The target is the tRNA threonylcarbamoyladenosine biosynthesis protein TsaE from Bacillota: MREYKTSSPEETERLGEQIASGLKGGEVLALFGGMGMGKTALTRGIARGLGIPEGVSSPTFALVHEYKGRVTLYHFDMYRVTSWDDLASTGFFDDLDSGAVLVVEWSENIENALPPEAVRIHLHRGETDGERVIAIEERTDENTGD

The starting antibody Fv, with heavy and light chains each numbered sequentially, is: VH: QVQLQESGPGLVKPSETLSLTCTVSGFSLSSYSLHWVRQAPGKGLEWLGVIYRQGLTYYNTPFTSRLTISVDTSKNQFSLKLSSVTAADTAVYYCARTGPGAIEHWGQGTLVTVSS VL: EIVLTQSPDFQSVTPKEKVTITCRASQSVMSRLHWYQQKPDQSPKLLIKHADTLESGIPSRFSGSGSGTDFTLTINSLEAEDAATYYCQQRFGGTYTFGQGTKLEIK

Backbone model:
């Protein structure tokens, strides 16, 4: 578990860019945390680090947005997902095999559907109103997972 | 190397259950989505259904009441059962696995004829 | 339900010509559209994934373009071995749908 503290949306975006520098395609970044904890700011930073121009926003009612960068980014908002059929209708299961990077907001709602290799990222408020704590669970590739 | 091979009876009587097995090698069944697709003689490709890595199945709408897809990881096999068949179910049946982004690996196909 | 409509259904073509096949989706599938080639008595073969990404081992004369609802497969200099049936396929919303197919024959 690695923790990072940020004091502004801009710092959270820069952390997202740092995360993106290690992405090769095929990763699932599962975001956990309540409203306003910086999930979309982190996603904008990840997208910027993938070479995606401006315009990243939460998908909300659309459930998923697609962005083309050096790898494709699928940005999911699972807030309204309440069933396996809801989840399947987003294309989530199909995108897992696509070679794209998946960033999944509100992963709490689909935790049982996350692959074991998913990188789990927890965002919560720090000690001050502007501070956020971003905790990243690490996944190792030394195991014989296919 | 990735390989998929369909097997099962080539002839099935109307109203019976069509049962096919796909034997795989070169990959772990638990790591990929697995599909069945069929093609009636002289016709186009028709997707039947998928089993996702987590075990969730999703079937093409016309088949939801008749189709079962399952996996047996201990035998490196996944299977199709289609109940209550008619002559309209006569087709070449393909098993397939996703690669990055699409259905990339296909079996050779097996013809199943539904006839009395 | 998403319906994919290909055009044309059939085309007789001369070697070295440029061939264009279109696929129209009844609603947006973003870039989740793939192209397959099927020769007689063979399994389908993936050509293009995600609308425009050439699959490894596929000749560079094949290309794809489009997003949303309108997609194109192009063969820039047709060769005799390209005589086949071509299918577009989408994977949006947990379903997979194939177009009806486009058969190319060599004159």
């Amino acid at each position: 578990m690695r923790e990072y503290k940020t004091s502004s949306p801009e710092e959270t975006e820069r952390l997202g860019e740092q995360i993106a520098s290690g992405l090769k395609g095929g990763e699932v970044l599962a975001l956990f945390g309540g409203m306003g904890m910086g999930k979309t700011a982190l996603t904008r930073g990840i997208a910027r680090g993938l070479g995606i121009p401006e315009g990243v926003s939460s998908p909300t009612f659309a459930l998923v947005h697609e962005y083309k960068g050096r790898v494709t980014l699928y940005h999911f908002d699972m807030y309204r997902v309440t069933s396996w059929d809801d989840l399947a209708s987003t294309g989530f299961f199909d995108d897992l095999d696509s070679g794209a990077v998946l960033v999944v907001e509100w992963s709490e709602n689909i935790e049982n559907a996350l692959p074991p290799e998913a990188v789990r990222i927890h965002l919560h408020r720090g000690e001050t109103d502007g501070e956020r704590v971003i905790a990243i669970e690490e996944r190792t590739d030394e195991n014989t997972g296919d | 190397q990735v390989q998929l091979q369909e097997s099962g009876p080539g002839l099935v009587k109307p109203s019976e259950t069509l049962s096919l097995t796909c034997t795989v090698s070169g990959f772990s069944l638990s790591s990929y989505s697995l599909h069945w697709v069929r093609q009636a003689p002289g016709k186009g490709l028709e997707w039947l259904g998928v089993i996702y890595r987590q075990g969730l199945t999703y079937y093409n709408t016309p088949f939801t009441s008749r189709l079962t897809i399952s996996v047996d990881t201990s035998k490196n096999q996944f299977s199709l059962k289609l109940s209550s068949v008619t002559a309209a179910d006569t087709a070449v049946y393909y098993c397939a696995r996703t690669g990055p982004g699409a259905i990339e690996h296909w079996g050779q196909g097996t013809l199943v004829t539904v006839s009395s | 339900e998403i319906v994919l409509t290909q055009s044309p259904d059939f085309q007789s073509v001369t070697p070295k010509e440029k061939v264009t096949i279109t696929c129209r989706a009844s609603q947006s599938v973003m870039s989740r559209l793939h192209w397959y080639q099927q020769k007689p008595d063979q399994s389908p073969k993936l050509l293009i994934k995600h609308a425009d990404t050439l699959e490894s081992g596929i000749p560079s004369r094949f290309s794809g373009s489009g997003s949303g609802t309108d997609f194109t497969l192009t063969i820039n200099s047709l060769e005799a071995e390209d005589a086949a049936t071509y299918y577009c396929q989408q994977r949006f919303g947990g379903t997979y749908t194939f177009g009806q197919g486009t058969k190319l024959e060599i004159k």

All structures and binding effects here are computed estimates that still need experimental testing.

The first step pairs heavy S31→R with light S31→L. The heavy serine only grazes target D97, while the light one hydrogen-bonds to target E66 through both backbone and side chain. In this variant, interaction with the target is predicted to be disfavoured. No reliable placement emerges, so new contacts cannot be read. Losing the light serine's hydroxyl may hurt, but either replacement could be responsible. The starting design remains the current lead.

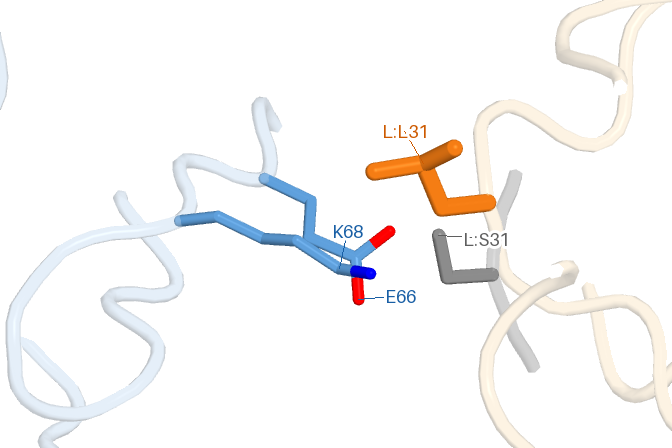
Light S31→L, with the old side chain in gray, the new one in orange, and target E66 and K68 in blue. Each close-up shows one of several predicted models, with close polar atoms joined by dashes; the discussion ignores those that don't recur across predictions.

Next come heavy R53→K and light Y96→R. The heavy arginine forms a salt bridge with target E117, and the light tyrosine lies against target D94 and hydrogen-bonds to it. Bearing both replacements, the antibody is predicted to bind far more strongly, and becomes the current lead. Light R96 makes a salt bridge with target D94, while heavy K53 has no steady partner here and heavy S33 and T98 lose their hydrogen bonds to target D97. The new charge pair on this acidic helix plausibly outweighs those losses.

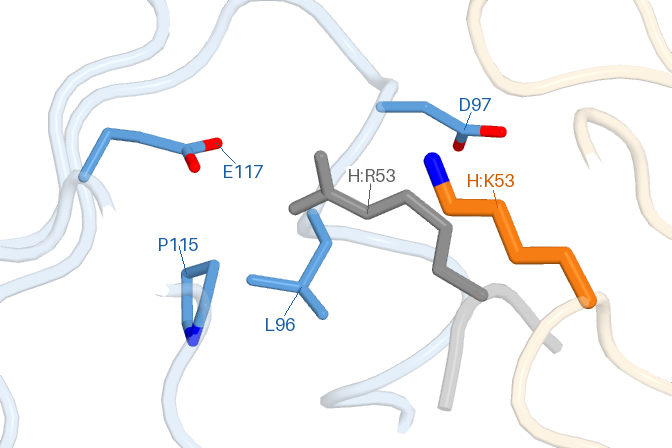
Heavy R53→K, with target L96, D97, P115 and E117.

Heavy P100→G changes a CDR-H3 proline that just brushes target D97 and S98. The modelling suggests that this enhances recognition, and the replacement is kept. The glycine's contact is equally faint, but heavy Q54 now rests on target W84, while heavy Y58 leaves target S89. Freeing the backbone from the proline ring may let the neighbouring loops settle better.

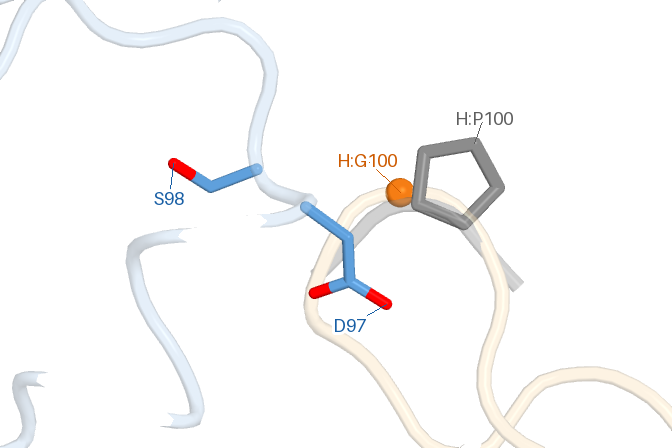
Heavy P100→G beside target D97 and S98.

Heavy Q54 rests on target W84 and F93. When it comes to heavy Q54→I, predicted binding stays about where it was, and the current lead keeps glutamine. Isoleucine covers the same two rings, so extra hydrophobicity seems to buy little here.

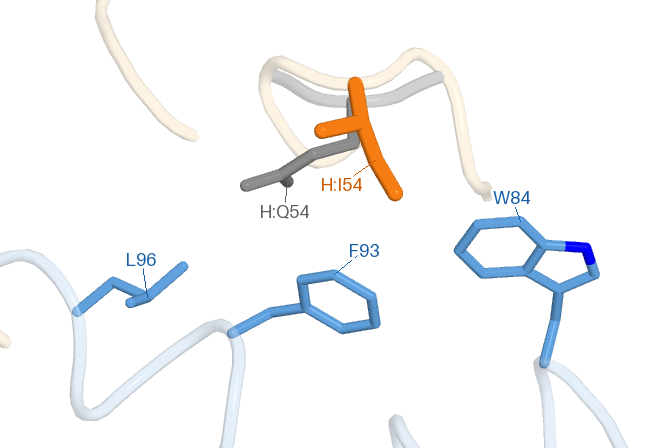
Heavy Q54→I, with target W84, F93 and L96.

The next step combines light M30→F and G93→N. The methionine leans on target E66, and the glycine skims target A88, S89, G91 and D94. Introduce the pair and you get a predicted improvement in binding, so both are carried forward. Light F30 reaches target V64 as well as E66, while light N93 stays marginal and light D52 loses its salt bridge to target K68. A broad ring covering more of the strand is the likelier explanation, though the two replacements are not separated.

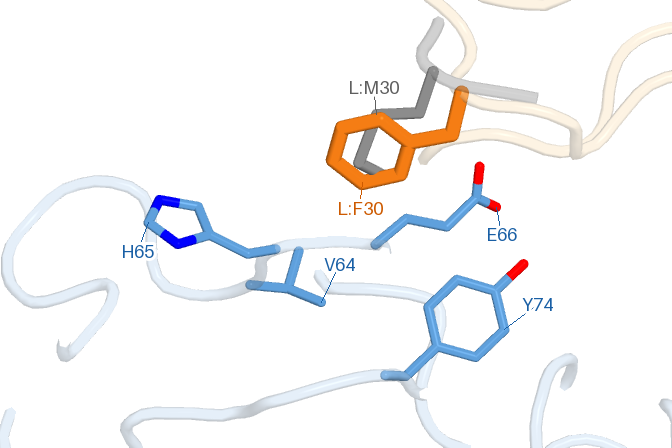
Light M30→F, with target V64, H65, E66 and Y74.

Heavy Y52→H and light F30→R replace two aromatics. The tyrosine contacts target F93 and D94, hydrogen-bonding to the latter, and the phenylalanine covers target V64 and E66. With these replacements in place, the antibody is predicted to underperform the current lead by a wide margin. Heavy H52 holds only target F93, light R30 hardly engages the strand, and light S31 loses its hydrogen bonds to target E66. Weakening two separate patches at once probably explains the size of the drop.

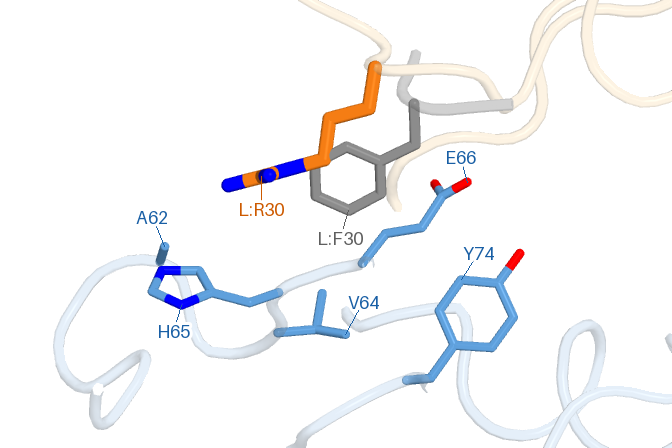
Light F30→R, with target A62, V64, H65, E66 and Y74.

Heavy G101→D comes with light R91→K. The glycine makes a backbone-to-backbone hydrogen bond with target D97, while the arginine lies against target D94 and pairs with D95. Under this variant, the modelled interaction is disfavoured. Light K91 forms salt bridges with both target D94 and D95, but heavy D101 loses the backbone bond and puts a carboxylate near target D95. Repulsion is the natural suspect, although the lysine may contribute.

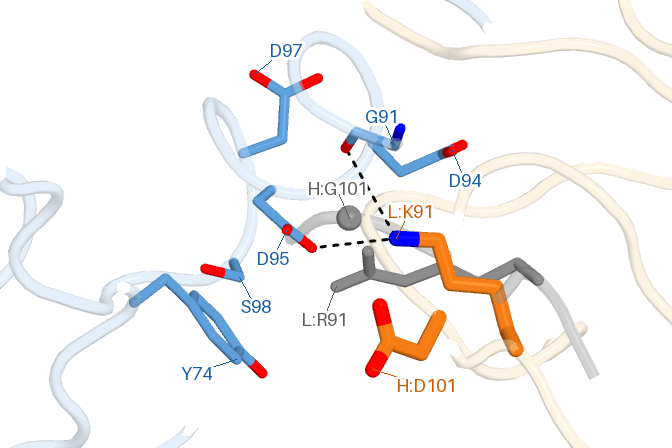
Light R91→K and heavy G101→D, with target Y74, G91, D94, D95, D97 and S98.

Heavy G101→Y changes that same glycine, the backbone partner of target D97, on its own. Carrying tyrosine, the antibody is expected to bind less strongly than the current lead. The ring meets target Y74 and S98 and gains a hydrogen bond to Y74, but the backbone bond goes, as does the contact of light H50 with target S98. A bulky residue here appears to displace more useful contacts than it makes.

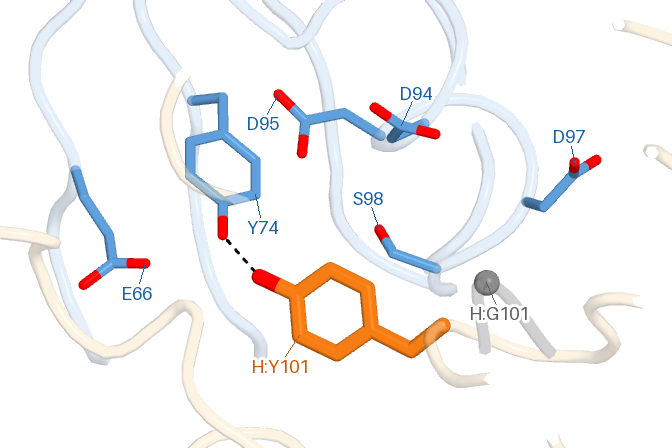
Heavy G101→Y, with target E66, Y74, D94, D95, D97 and S98.

Light N93→G and R96→Y restore two starting residues. The asparagine only skirts target A88 and S89, whereas the arginine holds its salt bridge to target D94. The calculations suggest that this reversal hinders recognition. Glycine remains peripheral, and tyrosine regains its packing and hydrogen bond with target D94. Since light position 93 touches so little either way, the result points to a preference for positive charge at light 96.

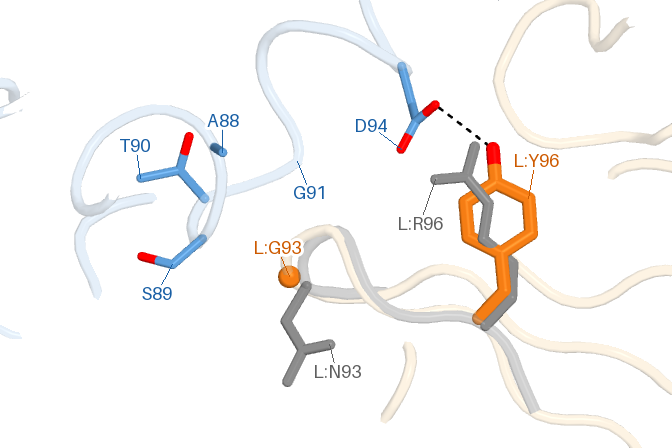
Light N93→G and R96→Y, with target A88, S89, T90, G91 and D94.

Heavy G101→A and light T95→L alter the glycine bonded to target D97 and a threonine with no lasting target contact. For this pair, computed binding stays roughly where it was, and neither is adopted. Alanine preserves the backbone bond and touches target D94 and S98, while leucine finds no partner. There seems to be room for a methyl group at heavy 101.

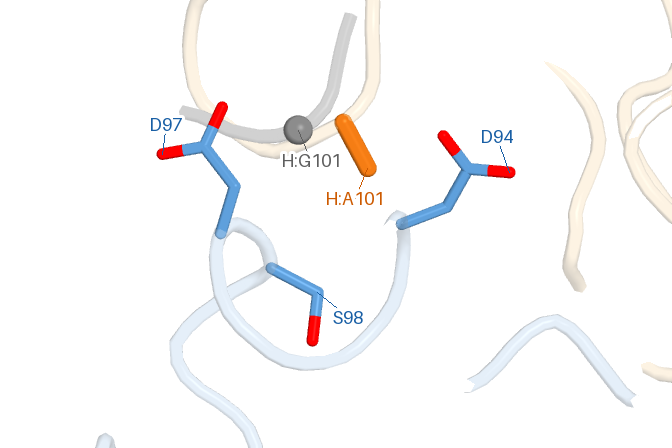
Heavy G101→A among target D94, D97 and S98.

Heavy Y52→R and Q54→L both fall in CDR-H2, where the tyrosine engages target F93 and D94 and the glutamine lies across target W84 and F93. Make both replacements and the result is a predicted decline in binding. Arginine keeps the contact with target F93 and forms a salt bridge to D94, but leucine scarcely reaches target W84, and heavy Y58 comes off target A88. The added charge pair apparently cannot repay the lost packing.

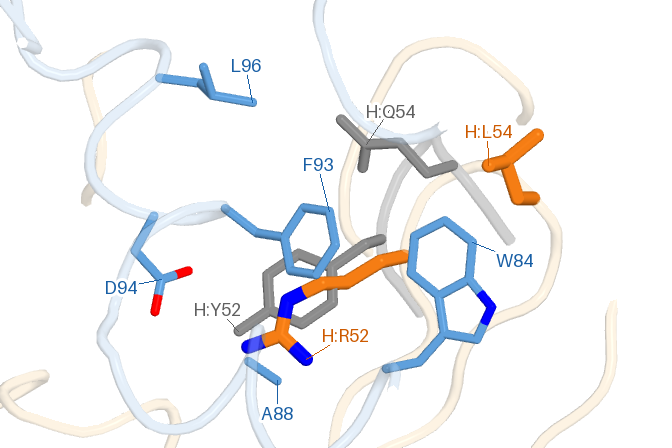
Heavy Y52→R and Q54→L, with target W84, A88, F93, D94 and L96.

Light R32→S and R96→H exchange two arginines. The first rests on target Y74, hydrogen-bonds to the target T90 backbone and pairs with target D95; the second pairs with target D94. With these in place, the antibody is predicted to fall far below the current lead. Serine hydrogen-bonds to target E66 and Y74, and histidine to target D94, but both salt bridges are gone. Short, largely neutral side chains seem poor substitutes for arginines against these aspartates.

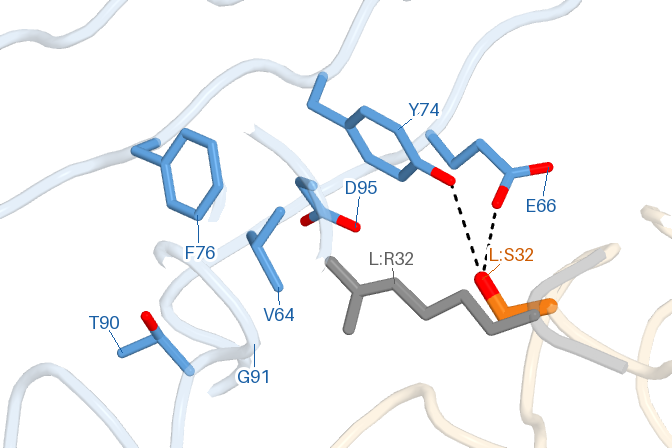
Light R32→S, with target V64, E66, Y74, F76, T90, G91 and D95.

Heavy K53→R reverts a lysine that, in the current lead, forms a salt bridge with target D97. In this variant, the predicted interaction is essentially unaffected, so lysine stays. Arginine makes the same bridge. Their equivalence here suggests that light Y96→R supplies most of the gain in the second step.

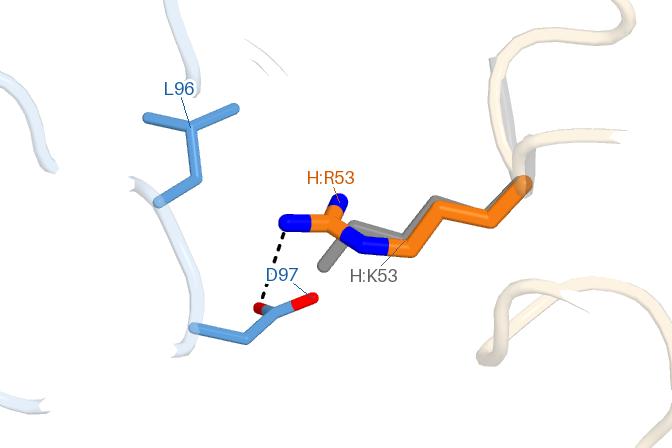
Heavy K53→R beside target L96 and D97.

Light S31→H replaces the serine whose backbone and side chain hydrogen-bond to target E66. Bearing histidine, the antibody is predicted to bind with about unchanged strength, and serine is retained. Histidine preserves that bonding and leans on target E66 and K68, while light D52 regains its salt bridge to target K68. The contacts do not explain why these additions bring no benefit.

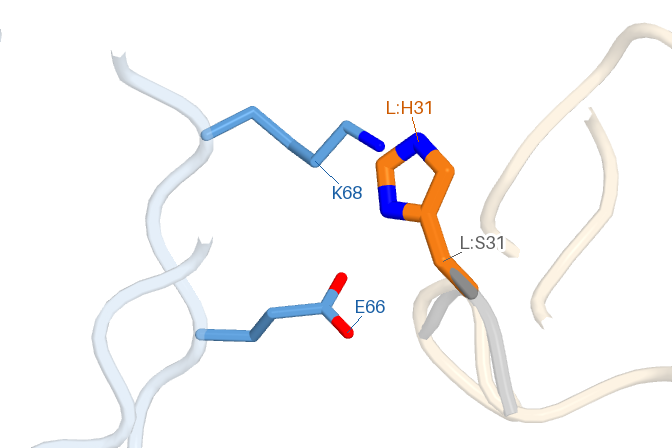
Light S31→H beside target E66 and K68.

The best design overall carries heavy R53→K and P100→G with light M30→F, G93→N and Y96→R. It is predicted to bind far better than the start, with a confidently modelled interface: VH: QVQLQESGPGLVKPSETLSLTCTVSGFSLSSYSLHWVRQAPGKGLEWLGVIYKQGLTYYNTPFTSRLTISVDTSKNQFSLKLSSVTAADTAVYYCARTGGGAIEHWGQGTLVTVSS VL: EIVLTQSPDFQSVTPKEKVTITCRASQSVFSRLHWYQQKPDQSPKLLIKHADTLESGIPSRFSGSGSGTDFTLTINSLEAEDAATYYCQQRFNGTRTFGQGTKLEIK

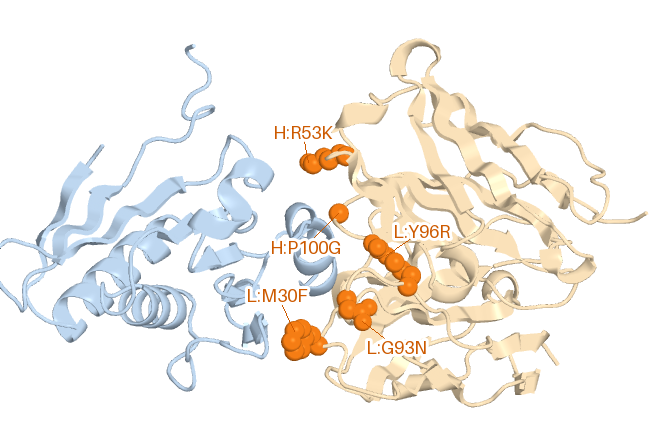
The whole final complex, with the target in pale blue, the antibody in pale orange, and side chains that differ from the start as orange spheres.

Above all, the predictions favour long, positively charged side chains facing the target's acidic helix: arginine at light 96 for target D94, arginines at light 32 and 91 for target D95, and lysine or arginine at heavy 53 for target D97. Around these charges they favour packing, with heavy Y52, Q54 and L56 covering the patch formed by target W84 and F93, and isoleucine an equal alternative at heavy 54. On the target strand bearing V64 and E66, they favour phenylalanine at light 30 and a hydrogen-bonding serine or histidine at light 31. In CDR-H3, glycine is preferred to proline at heavy 100, and heavy 101 is best kept small, preserving its backbone bond to target D97. The changes to avoid appear to be bulk or negative charge at heavy 101, neutral residues in place of the light-chain arginines, and trading aromatic packing for additional positive charge.